Engineer: The site is on the B5 domain of the phenylalanine–tRNA ligase beta subunit from Leptospira interrogans serovar Copenhageni. It puts a charged helix beside exposed hydrophobic side chains, so a binder has to pair charges and cover nonpolar surface at once. We start from a nanobody, and both chains are numbered sequentially, with no antibody scheme.

Target: HKEVRIHTDIHFINAKLGVTLSQGDITDILERLHFIVSWKGEHLEVLVPKFRHNYDVTIPEDLVEEIGRTKGYDTIQV

Starting binder: EVQLVESGGGTVQPGGSLRLSCEVSGTIVSRSLSGWDRQAPGKQRELVATITRFGDTKYADSVKGRFAISRDKDKNTVYLEMNNLKPEDTAVYYCDVYWPENRYETVYESWGQGTQVTVSS

Folding the sequences together gives this model.
């Protein structure tokens, strides 16, 4: 099995969503999706454990989509 | 230093049950993601089950409805209850624990030596 590691930052995520989520908000959302999140300053690394027949989360834009879907934010709100 | 001790494996007949245990020291299992992997001879290691710090569980399709992951915070232990076992469940099972030392460091992962589960008539 292979895990995927994604590197991005809070500004990319918030800019793409058009909102201001805290680091805690982002961490809680991603951890509920069974991702593992660690922060270095405003940068984060996300480890995506893969089950067989996994969803396709591999790049920072995929994380933004998952966060938006979880909170009911469609792609780009307001 | 983080150490994982897996136990509970063995040989059972098809339809049987086993409970695997993973005693963890050096970190607190309820702070991040915990899980179980398995590897059958000649196959790639596959993720079987995970449990989040919130208690949310997720399973591979091949074991859904038959396996249950849980943990005991007081014993710092992760469990895998396996019911209705099948020959294809034969594998070495590994406990996984993921932890950051703090919120601002790279995620670390560890797994133990594994425990053998054999399902045969």
């Amino acid at each position: 099995h292979k895990e995927v590691r994604i590197h991005t930052d809070i500004h990319f995520i918030n800019a793409k969503l058009g909102v201001t989520l805290s680091q805690g908000d982002i961490t809680d959302i991603l951890e509920r999706l069974h991702f593992i999140v660690s922060w270095k300053g405003e940068h984060l690394e996300v480890l995506v454990p893969k089950f067989r027949h996994n969803y396709d989360v591999t790049i920072p834009e995929d994380l933004v989509e998952e966060i938006g879907r979880t909170k009911g934010y469609d792609t780009i709100q307001v | 230093e983080v150490q994982l001790v897996e136990s509970g494996g063995g040989t059972v007949q098809p339809g049987g049950s086993l409970r695997l245990s993973c005693e963890v020291s050096g970190t607190i299992v309820s702070r991040s993601l915990s899980g179980w992997d398995r590897q059958a001879p000649g196959k790639q290691r596959e993720l079987v089950a995970t449990i989040t710090r919130f208690g949310d569980t997720k399973y591979a399709d091949s074991v859904k409805g038959r396996f249950a992951i849980s943990r005991d915070k007081d014993k710092n232990t992760v469990y895998l209850e396996m019911n209705n076992l099948k020959p294809e469940d034969t594998a070495v099972y590994y406990c996984d624990v993921y932890w950051p030392e703090n919120r601002y460091e790279t995620v670390y992962e560890s797994w133990g030596q594994g425990t053998q589960v054999t399902v045969s008539s």

Analyst: Every structure and outcome here is computed rather than measured, and real binding may differ. Each candidate is compared with the reference, the best design so far.

Engineer: With histidine in place of Glu109 in CDR3, how does the binder compare?

Analyst: It is predicted to bind better, and becomes the reference. Glu109 sits near the target's Glu3, whereas histidine only grazes it. The gain probably comes from relieving charge repulsion.

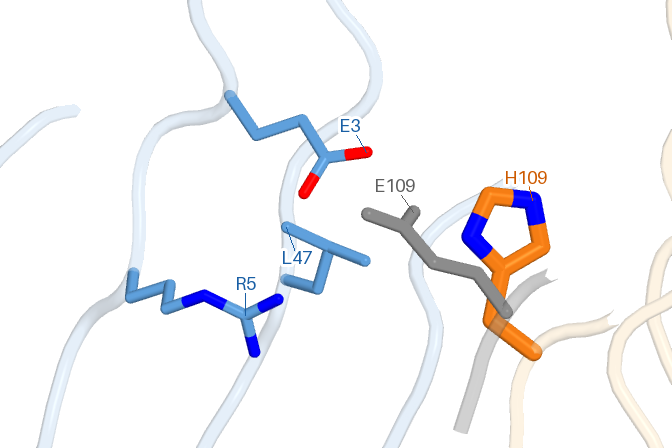
Histidine in place of Glu109 near the target's Glu3, with the old side chain gray, the new one orange and target residues blue. The close-ups each come from a single predicted structure, whose polar contacts are dashed; some don't hold up in repeat predictions, and the text doesn't count them.

Engineer: Is leucine in place of Lys58 in CDR2 likely to hurt?

Analyst: Yes, the prediction is worse, so the reference stands. Both residues lie against the target's His34 and Phe51, but contacts disappear elsewhere, including the backbone hydrogen bond from binder Glu105 to the target's Trp39.

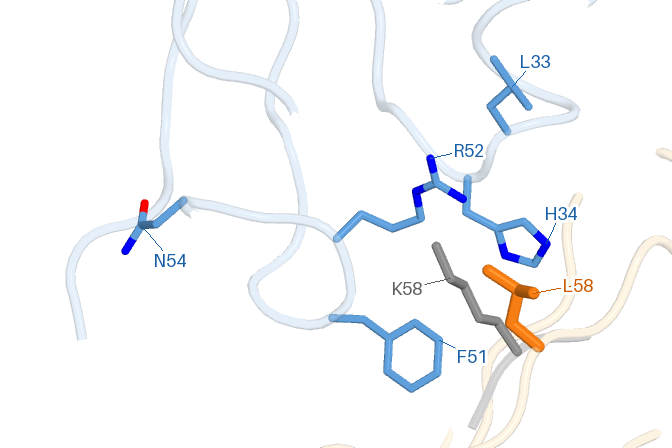
Leucine in place of Lys58, by the target's His34 and Phe51.

Engineer: Does combining aspartate in place of Ile28, asparagine in place of Thr52, glutamate in place of Asp56 and leucine in place of Lys58 reduce affinity?

Analyst: No, it raises predicted affinity, and all four edits enter the reference. In CDR2, threonine only packs against the target, while Asn52 hydrogen-bonds to its His34 and Glu31 backbone. Glu56 keeps the salt bridge to the target's Arg32, Leu58 packs as lysine does, and CDR1 position 28 makes no lasting contact. The new hydrogen bonds may explain the gain, but no candidate isolates them.

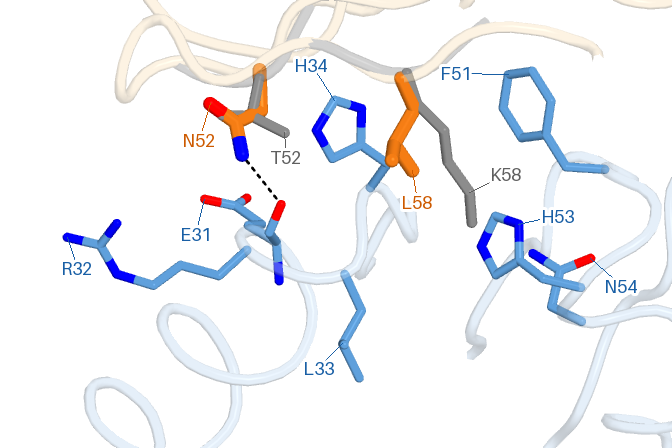
Leucine in place of Lys58 and asparagine in place of Thr52, by the target's Glu31, His34 and Phe51.

Engineer: Does leucine in place of Val107 in CDR3 favour binding?

Analyst: It is predicted to disfavour it, so valine stays. Valine rests on the target's Ile36 and makes a backbone hydrogen bond to its Ser38. Leucine meets the target's Leu47 instead, and binder Tyr104 and Glu105 lose the target's Trp39. The longer side chain may displace the loop.

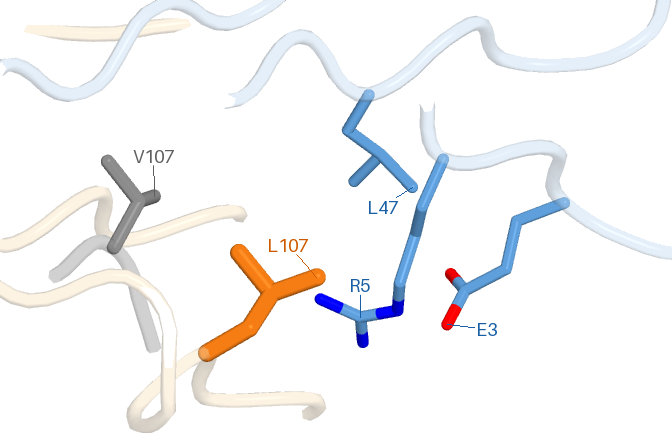
Leucine in place of Val107 near the target's Leu47, with the old binder laid onto the new pose.

Engineer: Would valine in place of Phe54 in CDR2 bind weaker or stronger?

Analyst: Much weaker in the prediction, so phenylalanine stays. Its ring covers the target's Asp28, Glu31 and Arg32, whose side chains offer nonpolar stems. With valine no reliable pose emerges, perhaps because it cannot span that surface.

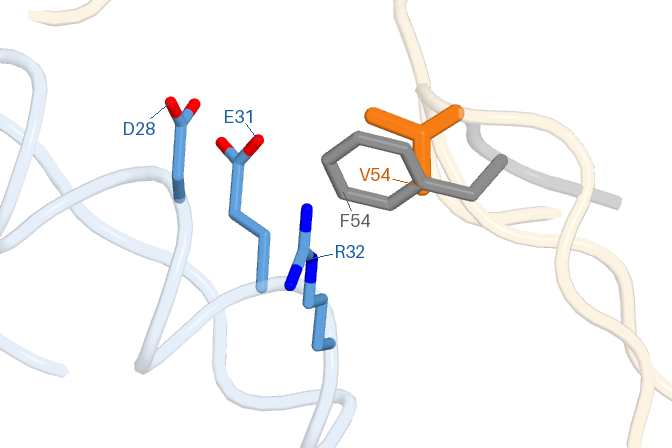
Valine in place of Phe54, by the target's Asp28, Glu31 and Arg32.

Engineer: Sort phenylalanine in place of Tyr98 in CDR3: stronger, weaker or no change?

Analyst: Predicted much weaker, and not kept. Both rings contact the target's Ile36 and Leu47, and phenylalanine also reaches its Glu3. Binder Glu105 loses its backbone bond, but the contacts do not explain so large a cost for removing a hydroxyl.

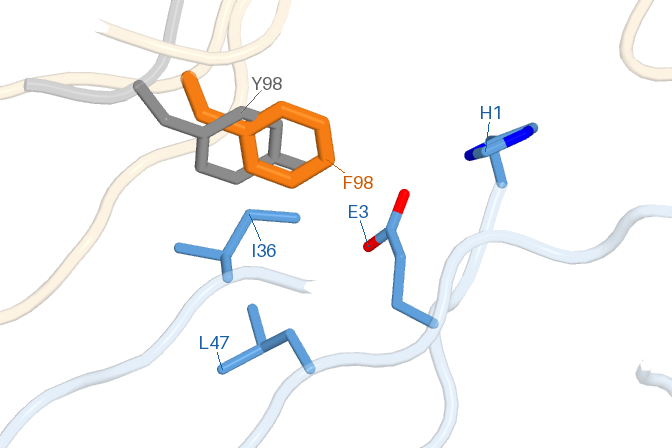
Phenylalanine in place of Tyr98, by the target's Glu3, Ile36 and Leu47.

Engineer: How does the binder compare with tyrosine in place of Phe54, aspartate in place of Glu56, alanine in place of Thr57 and arginine in place of Pro100?

Analyst: Far worse, as modelled, and the reference stands. There is no dependable pose to inspect. In the reference, Phe54 and Glu56 grip the target's helix while Thr57 and Pro100 make little contact, but blame cannot be assigned.

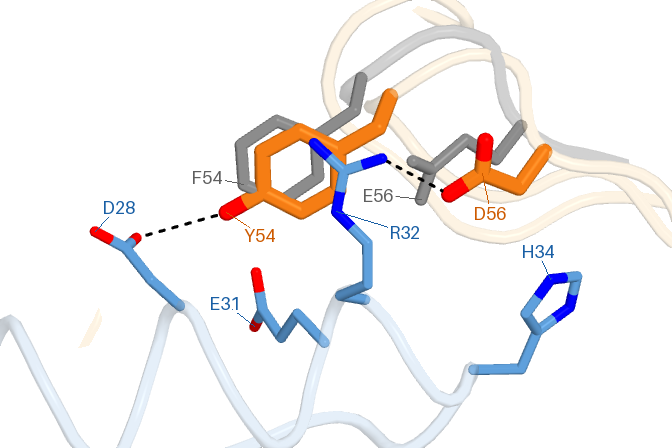
Tyrosine in place of Phe54 and aspartate in place of Glu56, by the target's Asp28, Glu31 and Arg32.

Engineer: Are leucine in place of Glu56, isoleucine in place of Leu58, valine in place of Tyr98 and methionine in place of Thr106 likely to hurt?

Analyst: Yes, severely in the prediction, so none is kept. Leu56 touches the target's Arg32 but cannot pair with its charge. Ile58 and Val98 keep their partners, Met106 gains a backbone bond to the target's Ser38, and the pose shifts. The missing salt bridge is one possible cause.

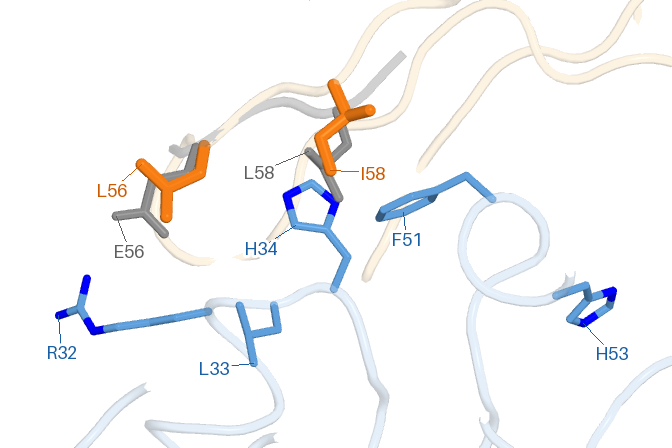
Isoleucine in place of Leu58 and leucine in place of Glu56, by the target's Arg32, His34 and Phe51.

Engineer: Do serine in place of Thr50, aspartate in place of both Asn52 and Glu56, and alanine in place of Tyr104 reduce affinity?

Analyst: Yes, predicted affinity falls sharply, with no credible pose, so all are dropped. Alanine cannot reproduce Tyr104's packing on the target's Gly24, Thr27 and Trp39, and Asp52 puts an acid near the target's Glu31. Either could contribute.

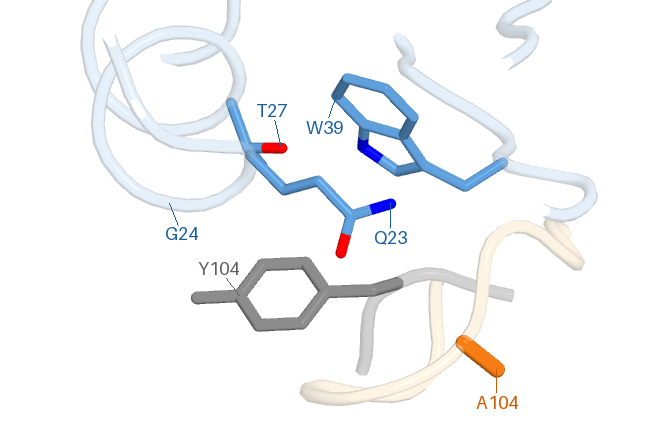
Alanine in place of Tyr104 near the target's Gly24, Thr27 and Trp39, laid onto the earlier design's pose.

Engineer: Does serine in place of Glu105 in CDR3 favour or disfavour binding?

Analyst: Neither appreciably, by prediction, so the reference stands. Both residues bond to the target's Trp39 backbone through their own backbone, which probably makes the side chain less important.

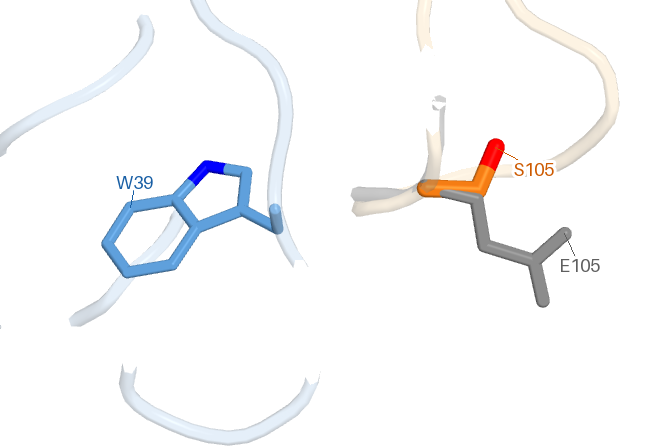
Serine in place of Glu105, by the target's Trp39.

Engineer: Is the binder weaker or stronger with histidine in place of Arg53, asparagine in place of Asp96, methionine in place of Tyr98 and leucine in place of Tyr104?

Analyst: It is expected to be much weaker, and is set aside. No convincing pose forms. The edits remove two packing rings and the arginine that pairs with the target's Asp28 and Glu31, so their costs cannot be separated.

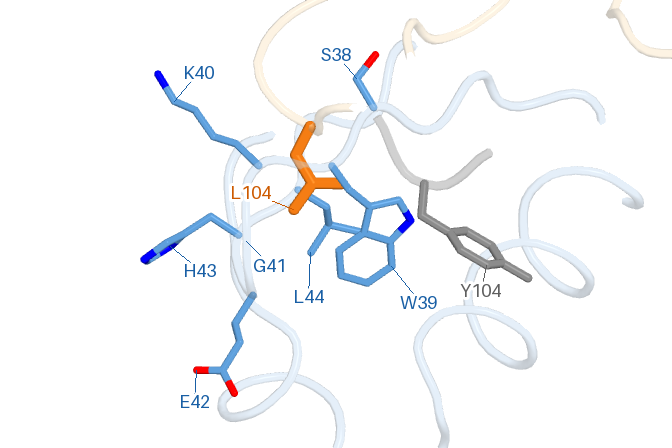
Leucine in place of Tyr104 near the target's Ser38 and Trp39, laid onto the earlier design's pose.

Engineer: Which bin takes asparagine in place of Thr50 in CDR2?

Analyst: Predicted weaker, so threonine stays. Both hydrogen-bond to the target's His34 and touch its Phe51. Binder Tyr98 loses the target's Leu47, but the local contacts give no clear explanation.

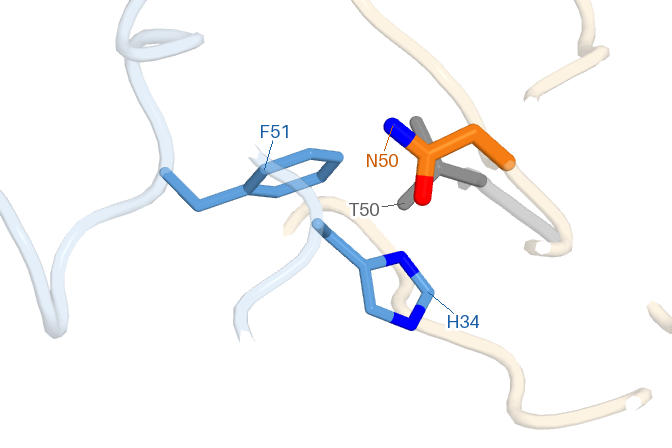
Asparagine in place of Thr50, by the target's His34 and Phe51.

Engineer: How do isoleucine in place of Asn52, methionine in place of Phe54, tyrosine in place of Leu58 and tyrosine in place of Arg103 compare?

Analyst: Far worse in the prediction, without a trustworthy pose, so the reference stands. Isoleucine lacks Asn52's hydrogen-bonding amide and methionine lacks Phe54's flat ring, though neither is tested alone.

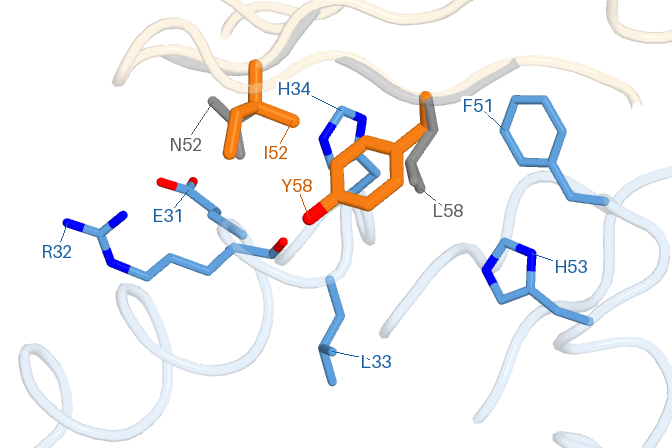
Isoleucine in place of Asn52 and tyrosine in place of Leu58 near the target's Glu31, His34 and Phe51, laid onto the earlier design's pose.

Engineer: Will tyrosine in place of Thr50, threonine in place of Leu58, lysine in place of Asp96 and leucine in place of Tyr98 hurt?

Analyst: Yes, the predicted loss is large, and none carries forward. The pose is unresolved. Tyr50 might crowd the target's His34 and Phe51, and the loss of Tyr98 is another suspect.

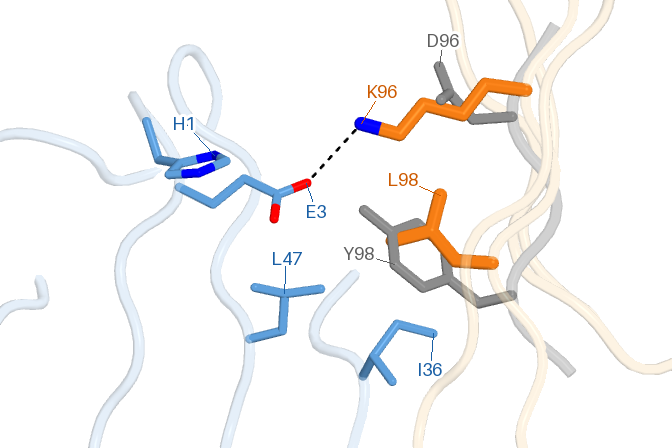
Leucine in place of Tyr98 and lysine in place of Asp96, by the target's Glu3, Ile36 and Leu47.

Engineer: Do glutamate in place of Thr50, leucine in place of Phe54, arginine in place of Tyr59 and phenylalanine in place of Tyr104 reduce affinity?

Analyst: Yes, steeply as modelled, so the reference stands. Again the pose is uncertain. Burying a charge at binder position 50 or losing Phe54's ring could each be costly.

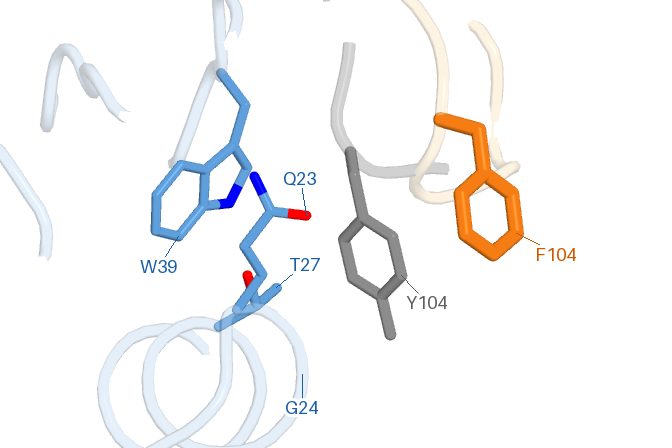
Phenylalanine in place of Tyr104 near the target's Gly24, Thr27 and Trp39, laid onto the earlier design's pose.

Engineer: Does tyrosine in place of Phe54, alone, favour binding?

Analyst: It is predicted to disfavour it, so phenylalanine stays. Tyrosine adds hydrogen bonds to the target's Asp28 and Glu31, but binder Arg53 loses its salt bridge to that aspartate, and CDR3 contacts rearrange. The hydroxyl may compete with the arginine.

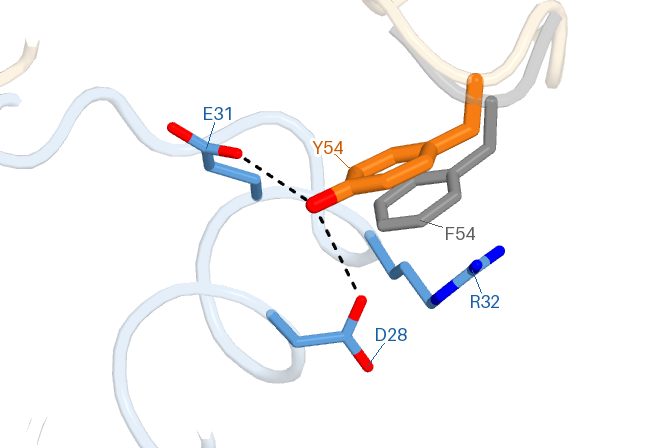
Tyrosine in place of Phe54, by the target's Asp28, Glu31 and Arg32.

Engineer: Would isoleucine in place of Leu33 in CDR1 bind weaker or stronger?

Analyst: Weaker, the prediction says, so leucine stays. Leucine touches the target's His34 and Ile36, while isoleucine trades His34 for Glu31. Binder Thr50 and Asn52 both lose their hydrogen bonds to that histidine, suggesting that leucine's shape supports them.

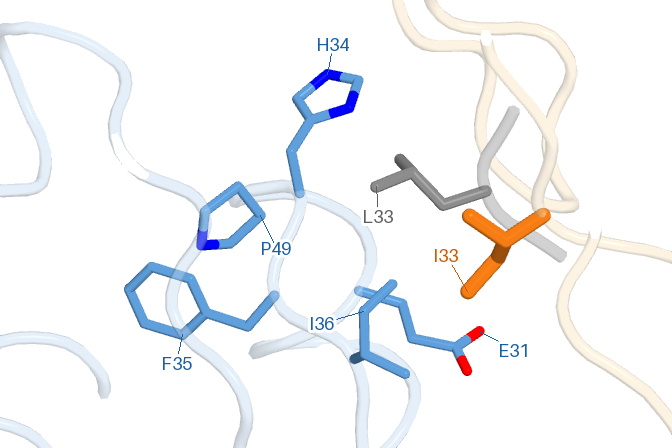
Isoleucine in place of Leu33, by the target's Glu31, His34 and Ile36.

Engineer: Which design is best overall, and what does this target want?

Analyst: The best carries Asp28, Asn52, Glu56, Leu58 and His109. It is predicted to bind far better than the start, with moderate confidence in its interface.

Final binder: EVQLVESGGGTVQPGGSLRLSCEVSGTDVSRSLSGWDRQAPGKQRELVATINRFGETLYADSVKGRFAISRDKDKNTVYLEMNNLKPEDTAVYYCDVYWPENRYETVYHSWGQGTQVTVSS

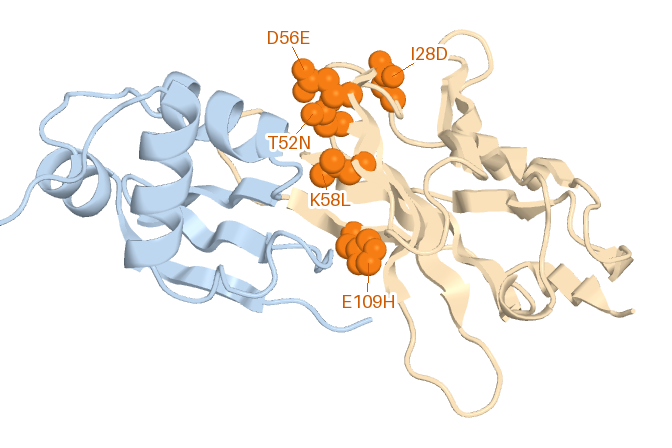
The whole final complex, target pale blue and binder pale orange, with side chains that differ from the start as orange spheres.

Analyst: Against the target's helix, the predictions favour complementary charges, binder Arg53 and Glu56, around a nonpolar ring at position 54. The target's His34 is served by the binder's small polar Thr50 and Asn52, with Leu33 alongside. In CDR3 they favour tyrosine at 98, compact valine at 107 and the backbone bond at 105, where serine also works. Binder Tyr104 covers the target's Trp39, though it is never edited alone. They argue against an acid at binder position 109, and against assuming that a similar side chain or an extra hydrogen bond is harmless when it can unsettle neighbouring contacts.